# Minibinder design against a Gillisia outer membrane protein

The target is an outer membrane protein with a beta-barrel domain, from Gillisia; the sequence shown may be only one domain of it.

Target sequence: MTLIFFISAGADIRNAVYKGTVNGRGFDGVFRFGARKEKIQVDLFYEIFKIIEYKSFGITLNYVLMPDKKLTPLLGIELGMIQRPKHLYPSLAALGELDYHFGPFFIYIKGEIKVRPDINDKIKGSVYGGLGYKFN

Starting binder sequence: GLDAMADTIDLLEKIAKKTKSKLLRRVIRMYRRMMIIPLKAMYGDDNPEADALIARLEEADEEEEEEEA

This is the structural model for those sequences.
Amino acid sequence: MTLIFFISAGADIRNAVYKGTVNGRGFDGVFRFGARKEKIQVDLFYEIFKIIEYKSFGITLNYVLMPDKKLTPLLGIELGMIQRPKHLYPSLAALGELDYHFGPFFIYIKGEIKVRPDINDKIKGSVYGGLGYKFN
Amino acid sequence: GLDAMADTIDLLEKIAKKTKSKLLRRVIRMYRRMMIIPLKAMYGDDNPEADALIARLEEADEEEEEEEA
Repeated sequence: MTLIFFISAGADIRNAVYKGTVNGRGFDGVFRFGARKEKIQVDLFYEIFKIIEYKSFGITLNYVLMPDKKLTPLLGIELGMIQRPKHLYPSLAALGELDYHFGPFFIYIKGEIKVRPDINDKIKGSVYGGLGYKFN
Repeated sequence: GLDAMADTIDLLEKIAKKTKSKLLRRVIRMYRRMMIIPLKAMYGDDNPEADALIARLEEADEEEEEEEA
């Protein structure tokens, strides 16, 4: 089975359409570099939400359902860190993703429930959408 | 903070001991190694709590290497 590397760029859709921020809806961007082999995908991620001075980075481990199909669901976990101005926090998340593949590209939607010790509620749900490019 | 990091490490150690997946154990180990660098960069001065956590992470790493040898 072929080992496929990829990069992707996306944004938190809920923050992008979130009413309440002036001159910007608080853009929350996420970038990934990863590898997929059959039913396993591992990636490194880097997320920036500049308005709240939030950065997050870490590792995602995904199980790829139907890996050879055009529409590919994934389920996974994330082990990460959150960097705020003066503190580091751990972060853990559960993930669900749908990829649609076309040529060397894919578009994706990813839902996530993240434990965020840097906020009072401790848990935050997010939905990301983006575009990826596969190298092979 | 550092309290949350210690709690998270406790949880991940329990998961790593119970799981049958070698891949998950490797990912947890990578995560522990990733914590060390930002901790040193953020708290690199005389922070005894951060120093203790870093030492704990390095000790756990050495124990796993010995078990896999």

All structures and binding changes here are computational predictions, not measurements.

## 1. Alanine 69 to asparagine

The binder's last residue, Ala69, sits in a loop with no lasting contact to the target. Against the running best, this mutant likely ties on predicted binding and is not kept. Asparagine also stays off the target, so its polar amide probably has nothing to add.

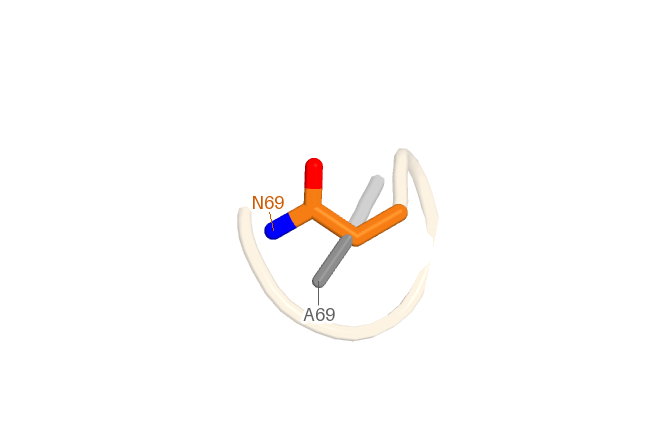
Alanine 69 to asparagine, with the old side chain gray, the new one orange, and no target residue (blue in later close-ups) near enough to draw. The close-ups each come from a single predicted structure, whose polar contacts are dashed; a bond that most other predictions lack is treated as absent in the text.

## 2. Leucine 24 to tryptophan

Leu24, on the binder's second helix, grazes the target's Leu61 and Ile77. The tryptophan mutant is predicted to bind less strongly than the running best, so leucine stays. No reliable bound structure emerges. The large indole ring may not fit against these strand residues.

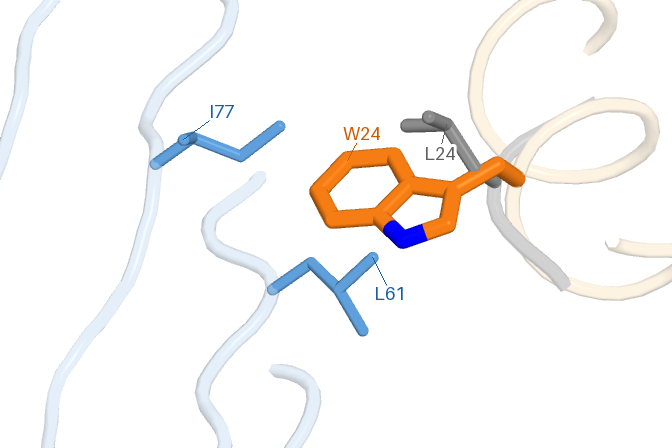
Leucine 24 to tryptophan, overlaid on the earlier design's pose, with target Leu61 and Ile77.

## 3. Tyrosine 43 to proline

Tyr43, late in the second helix, hydrogen bonds to the backbone of the target's Leu88. Given proline here, the binder is expected to bind worse, and the mutation is dropped. The model cannot place this mutant with confidence. Proline lacks tyrosine's hydroxyl and disrupts helices, and either effect could be responsible.

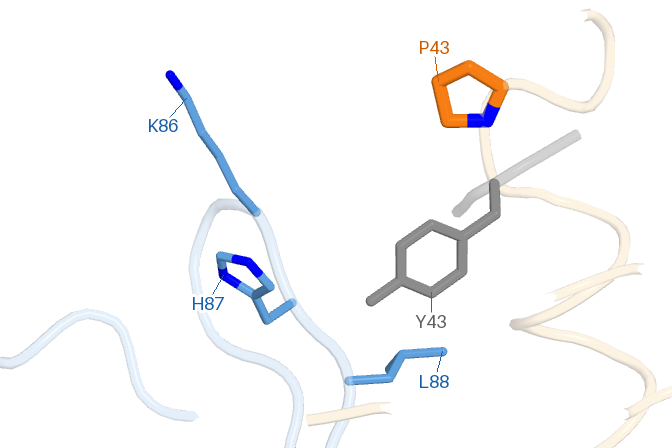
Tyrosine 43 to proline, overlaid on the earlier design's pose, with target Lys86, His87 and Leu88.

## 4. Alanine 4 to serine

Ala4, on the binder's first helix, rests against the target's Pro90. With serine, predicted binding is essentially unaffected, and alanine stays. Serine keeps the same contact, presumably because it is nearly as small.

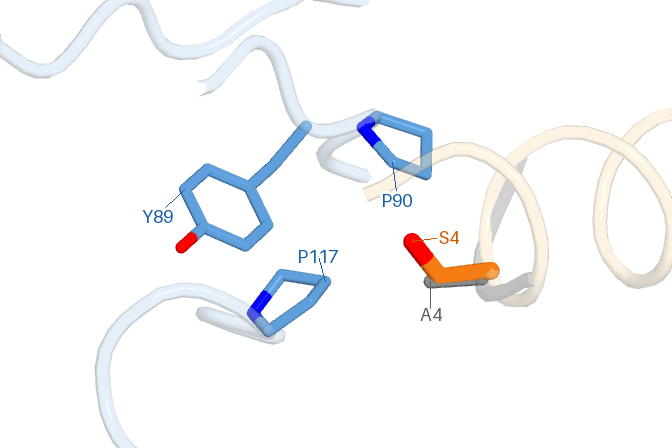
Alanine 4 to serine, with target Tyr89, Pro90 and Pro117.

## 5. Alanine 41 to lysine

Ala41, on the second helix, makes no persistent contact with the target. Given lysine, the mutant is expected to surpass the running best in binding, and it takes over that role.

Lysine does not engage the target either, but the binder's Leu12 now meets target Leu79, and its Met34 meets target Phe57. The benefit may be indirect, through a small shift in how the helices sit; the contacts do not show how lysine would cause this.

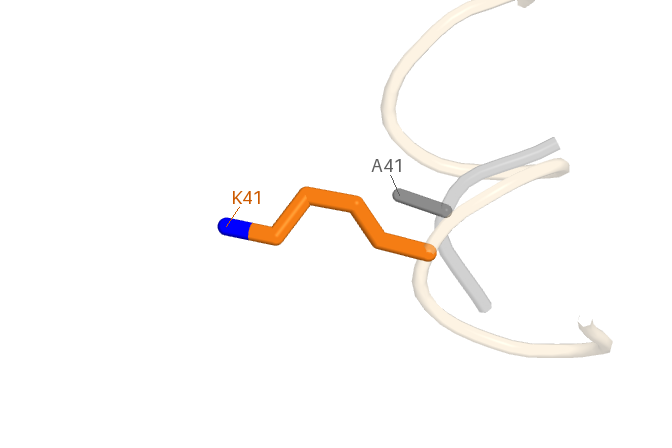
Alanine 41 to lysine, with no target residue near enough to draw.

## 6. Leucine 12 to phenylalanine

Leu12, on the first helix, lies against the target's Leu79. Against the running best, phenylalanine likely loses on predicted binding and is discarded. The ring still touches Leu79, and the binder's Met5 gains target Met81, so the contacts do not explain the loss. A bulky, rigid ring may simply fit less well.

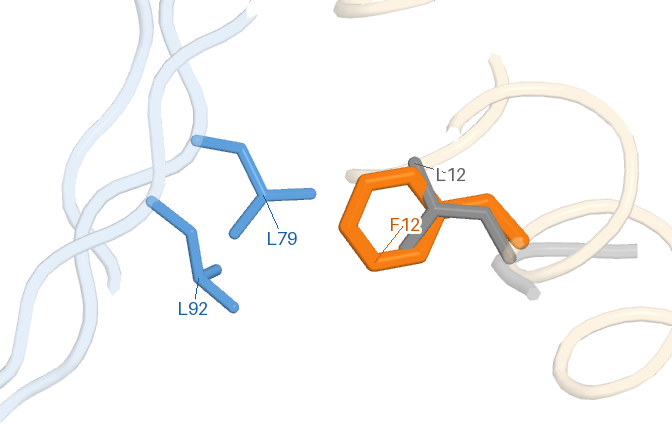
Leucine 12 to phenylalanine, with target Leu79 and Leu92.

## 7. Methionine 5 to tyrosine

Met5, on the first helix, lies across the target's Leu88, Tyr89 and Pro90. The tyrosine mutant is predicted to bind far more strongly than the running best, and replaces it.

Tyr5 sits against target Met81 and Pro90 and hydrogen bonds to the Leu88 backbone. The binder's Tyr31 gains contact with target Leu92 and a hydrogen bond to the Ser91 backbone, while its Leu24 settles onto target Leu61. Binder Leu12, Met34 and Met35 loosen from target Leu79, Gly58 and Met81, respectively. Tyrosine probably suits this spot because its ring covers nonpolar surface while its hydroxyl can reach a backbone partner, which methionine cannot do well.

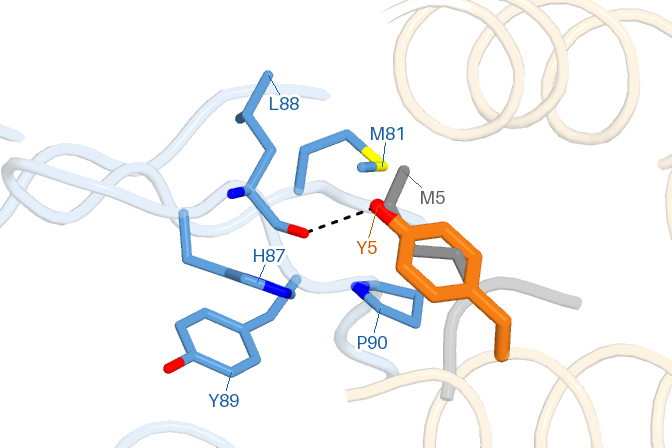
Methionine 5 to tyrosine, with target Met81, His87, Leu88, Tyr89 and Pro90.

## 8. Methionine 42 to glutamine

Met42, on the second helix, touches the target's His87 and Leu88. With glutamine, the binder is expected to bind much as before, so methionine remains. Glutamine keeps these contacts and adds a hydrogen bond to the Leu88 backbone. That bond may only repay the cost of taking a polar group out of water.

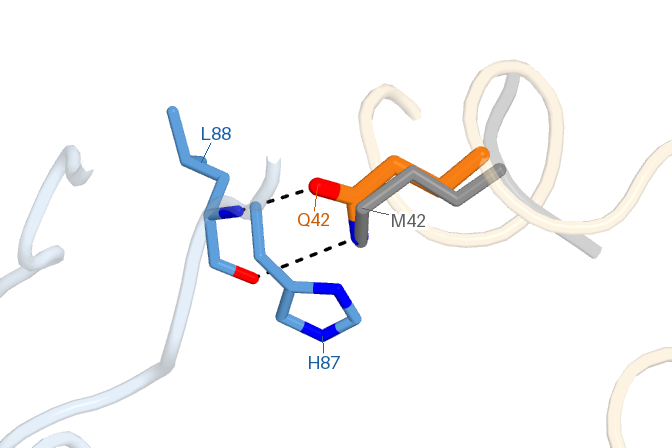
Methionine 42 to glutamine, with target His87 and Leu88.

## 9. Leucine 12 to arginine and tyrosine 31 to glutamine

The binder's Leu12 now only brushes target Leu79. Tyr31, in the middle of the second helix, lies against target Leu79, Gly80 and Leu92 and hydrogen bonds to the backbones of Gly80 and Ser91. With both mutations, predicted binding suffers badly, and neither is kept.

No dependable pose is found. Losing the tyrosine ring and hydroxyl could undo a central anchor, and arginine brings charge to a greasy surface, but this mutant cannot separate the two effects.

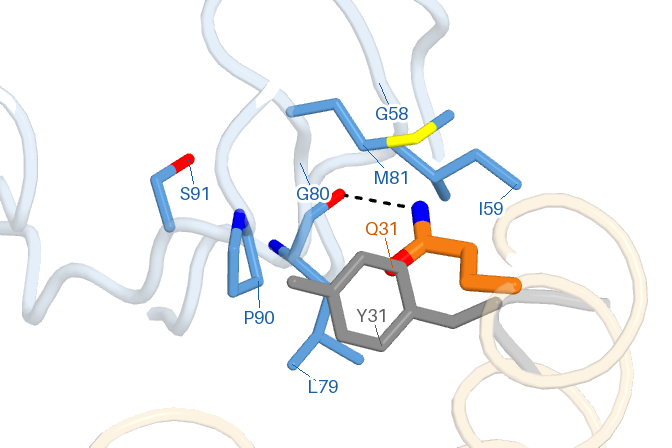
Tyrosine 31 to glutamine, with target residues including Leu79, Gly80 and Ser91.

## 10. Valine 27 to alanine

Val27, on the second helix, contacts the target's Ile59 and Leu79. Given alanine, the mutant is expected to roughly equal the running best in binding, and valine is retained. Alanine touches target Leu61 instead, suggesting that a smaller nonpolar residue can find alternative packing here.

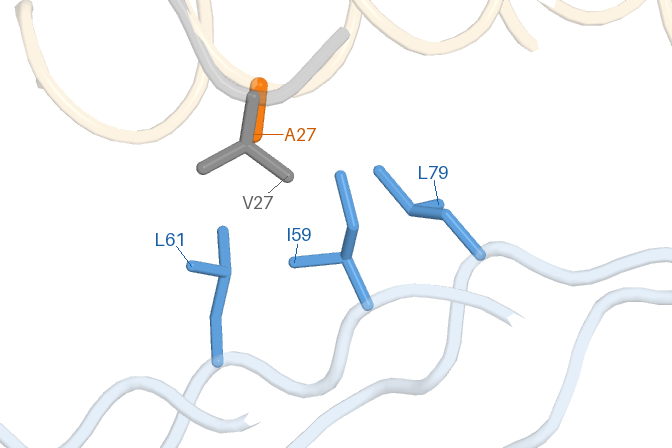
Valine 27 to alanine, with target Ile59, Leu61 and Leu79.

## 11. Alanine 4 to serine and threonine 8 to leucine

On the first helix, Ala4 touches the target's Pro90 and Pro117, and Thr8 touches its Pro90 and Leu92. Against the running best, this pair likely loses heavily on computed binding and is dropped.

Both new residues contact only Pro90. The binder's Tyr5 gains interactions with target Leu88 and Tyr89, but Tyr31 loses its hydrogen bond to target Ser91, and Leu24 and Val27 come away from target Leu61 and Ile59. Serine alone was neutral in an earlier design, so suspicion falls on the larger leucine, which may wedge the binder out of position. It is not tested alone, however.

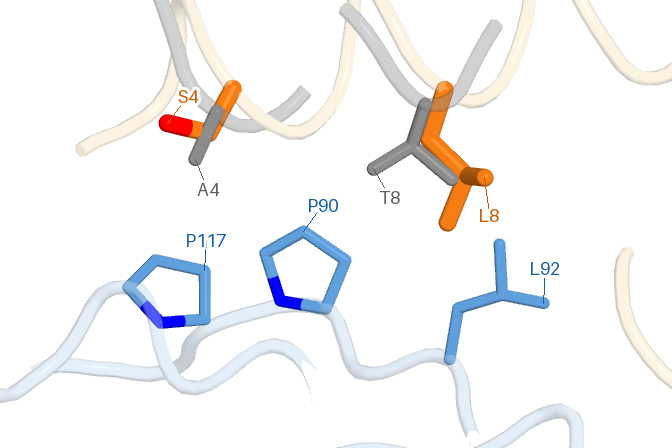
Threonine 8 to leucine and alanine 4 to serine, with target Pro90, Leu92 and Pro117.

## 12. Leucine 23 to phenylalanine and valine 27 to isoleucine

On the second helix, Leu23 meets the target's Ile40 and Leu61, and Val27 meets its Ile59 and Leu79. The double mutant is predicted to bind less strongly than the running best, which stands.

Phe23 additionally reaches target Val42, and the binder's Tyr5 gains target Tyr89. However, Ile27 only skims valine's former partners, and binder Leu24 loses target Leu61. The combined bulk may lift the helix off the strands, though neither mutation can be singled out.

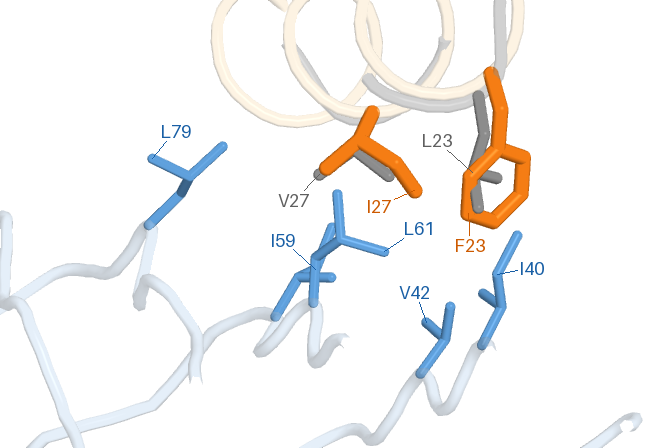
Leucine 23 to phenylalanine and valine 27 to isoleucine, with target Ile40, Val42, Ile59, Leu61 and Leu79.

## 13. Glycine 1 to serine and proline 38 to alanine

Gly1, at the binder's tip, grazes target His87, while Pro38, within the second helix, rests on target Leu88. With both mutations, the binder is predicted to bind better, and this mutant becomes the running best.

The contacts are unchanged and do not explain the gain. Alanine may steady the helix by restoring the backbone hydrogen bond that proline cannot donate, but this mutant alone cannot assign the credit.

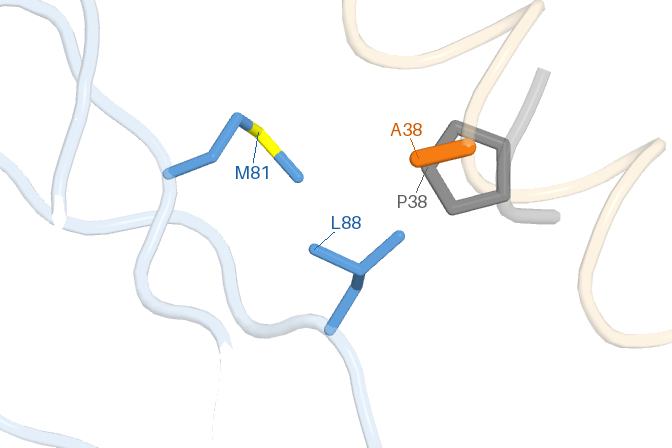
Proline 38 to alanine, with target Met81 and Leu88.

## 14. Leucine 12 to valine

The binder's Leu12 remains in marginal contact with target Leu79. With valine, computed binding is about the same, and leucine stays. Valine brushes target Leu92 instead, and binder Met34 loses target Ile59. This peripheral position seems to tolerate a smaller aliphatic side chain better than the phenylalanine tried earlier.

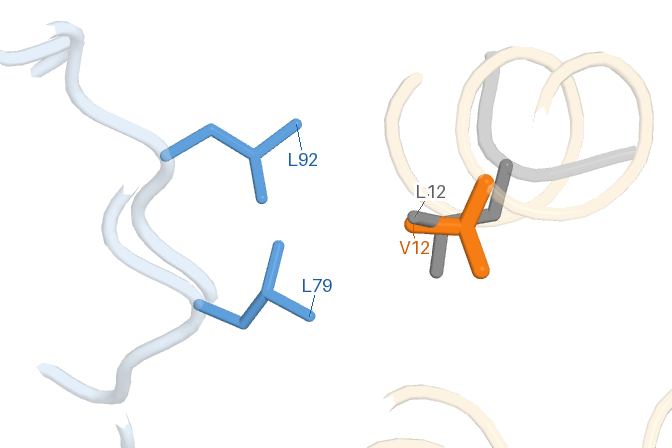
Leucine 12 to valine, with target Leu79 and Leu92.

## 15. Serine 1 to glycine

The binder's Ser1 lightly touches target His87. Given glycine again, the mutant is expected to match the running best in binding, so serine is left in place. Glycine makes the same faint contact. Since this reversal keeps Ala38, it points to proline 38 to alanine as the source of the gain in mutant 13.

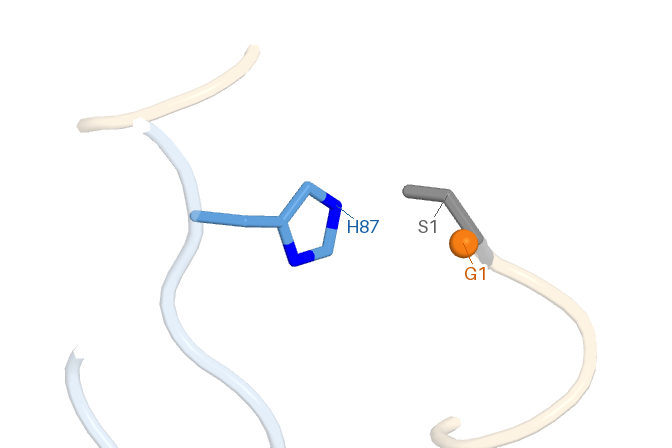
Serine 1 to glycine, with target His87.

## 16. Leucine 23 to valine

The binder's Leu23 now lies against target Ile40, Val42 and Leu61. Against the running best, valine likely ties on predicted binding and is not adopted. It reaches only Ile40, which suggests that the other contacts at this edge contribute little.

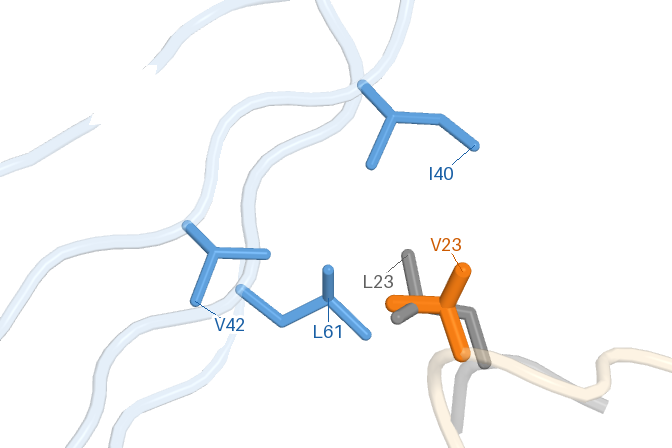
Leucine 23 to valine, with target Ile40, Val42 and Leu61.

## The best design and what the target favors

Mutant 13 is the best overall, carrying glycine 1 to serine, methionine 5 to tyrosine, proline 38 to alanine and alanine 41 to lysine. Its interface is modelled with confidence, and it is predicted to bind far better than the starting design.

Final binder sequence: SLDAYADTIDLLEKIAKKTKSKLLRRVIRMYRRMMIIALKKMYGDDNPEADALIARLEEADEEEEEEEA

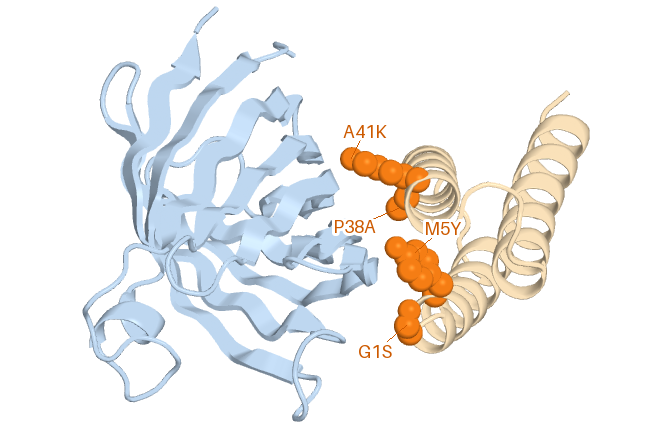
The final complex, with the target pale blue, the binder pale orange and side chains that differ from the start as orange spheres.

The predictions favor helices laid on the target's largely nonpolar strands, with tyrosines that combine ring packing and hydrogen bonding. Binder Tyr5, the largest single gain, covers target Met81 and Pro90 and bonds to the Leu88 backbone. Binder Tyr31 covers target Leu79, Gly80 and Leu92 and bonds to the Gly80 and Ser91 backbones. Binder Tyr43 finishes hydrogen bonded to target His87.

Around these, the predictions favor small residues at binder positions 4 and 8, facing target Pro90, and modest aliphatic ones at 12, 23, 24 and 27. Binder Leu11 covers target Leu92, and Met30 and Met34 cover target Ile59, though none of these is varied. Near target Leu88, binder position 38 appears to prefer helix-friendly alanine, and 42 accepts methionine or glutamine. Lys41 seems to help indirectly.

The predictions argue against proline at binder positions 38 and 43 and large rings at 12 and 24. On the weaker evidence of double mutants, they also discourage leucine at 8, enlarging 23 and 27 together, and pairing arginine at 12 with glutamine at 31.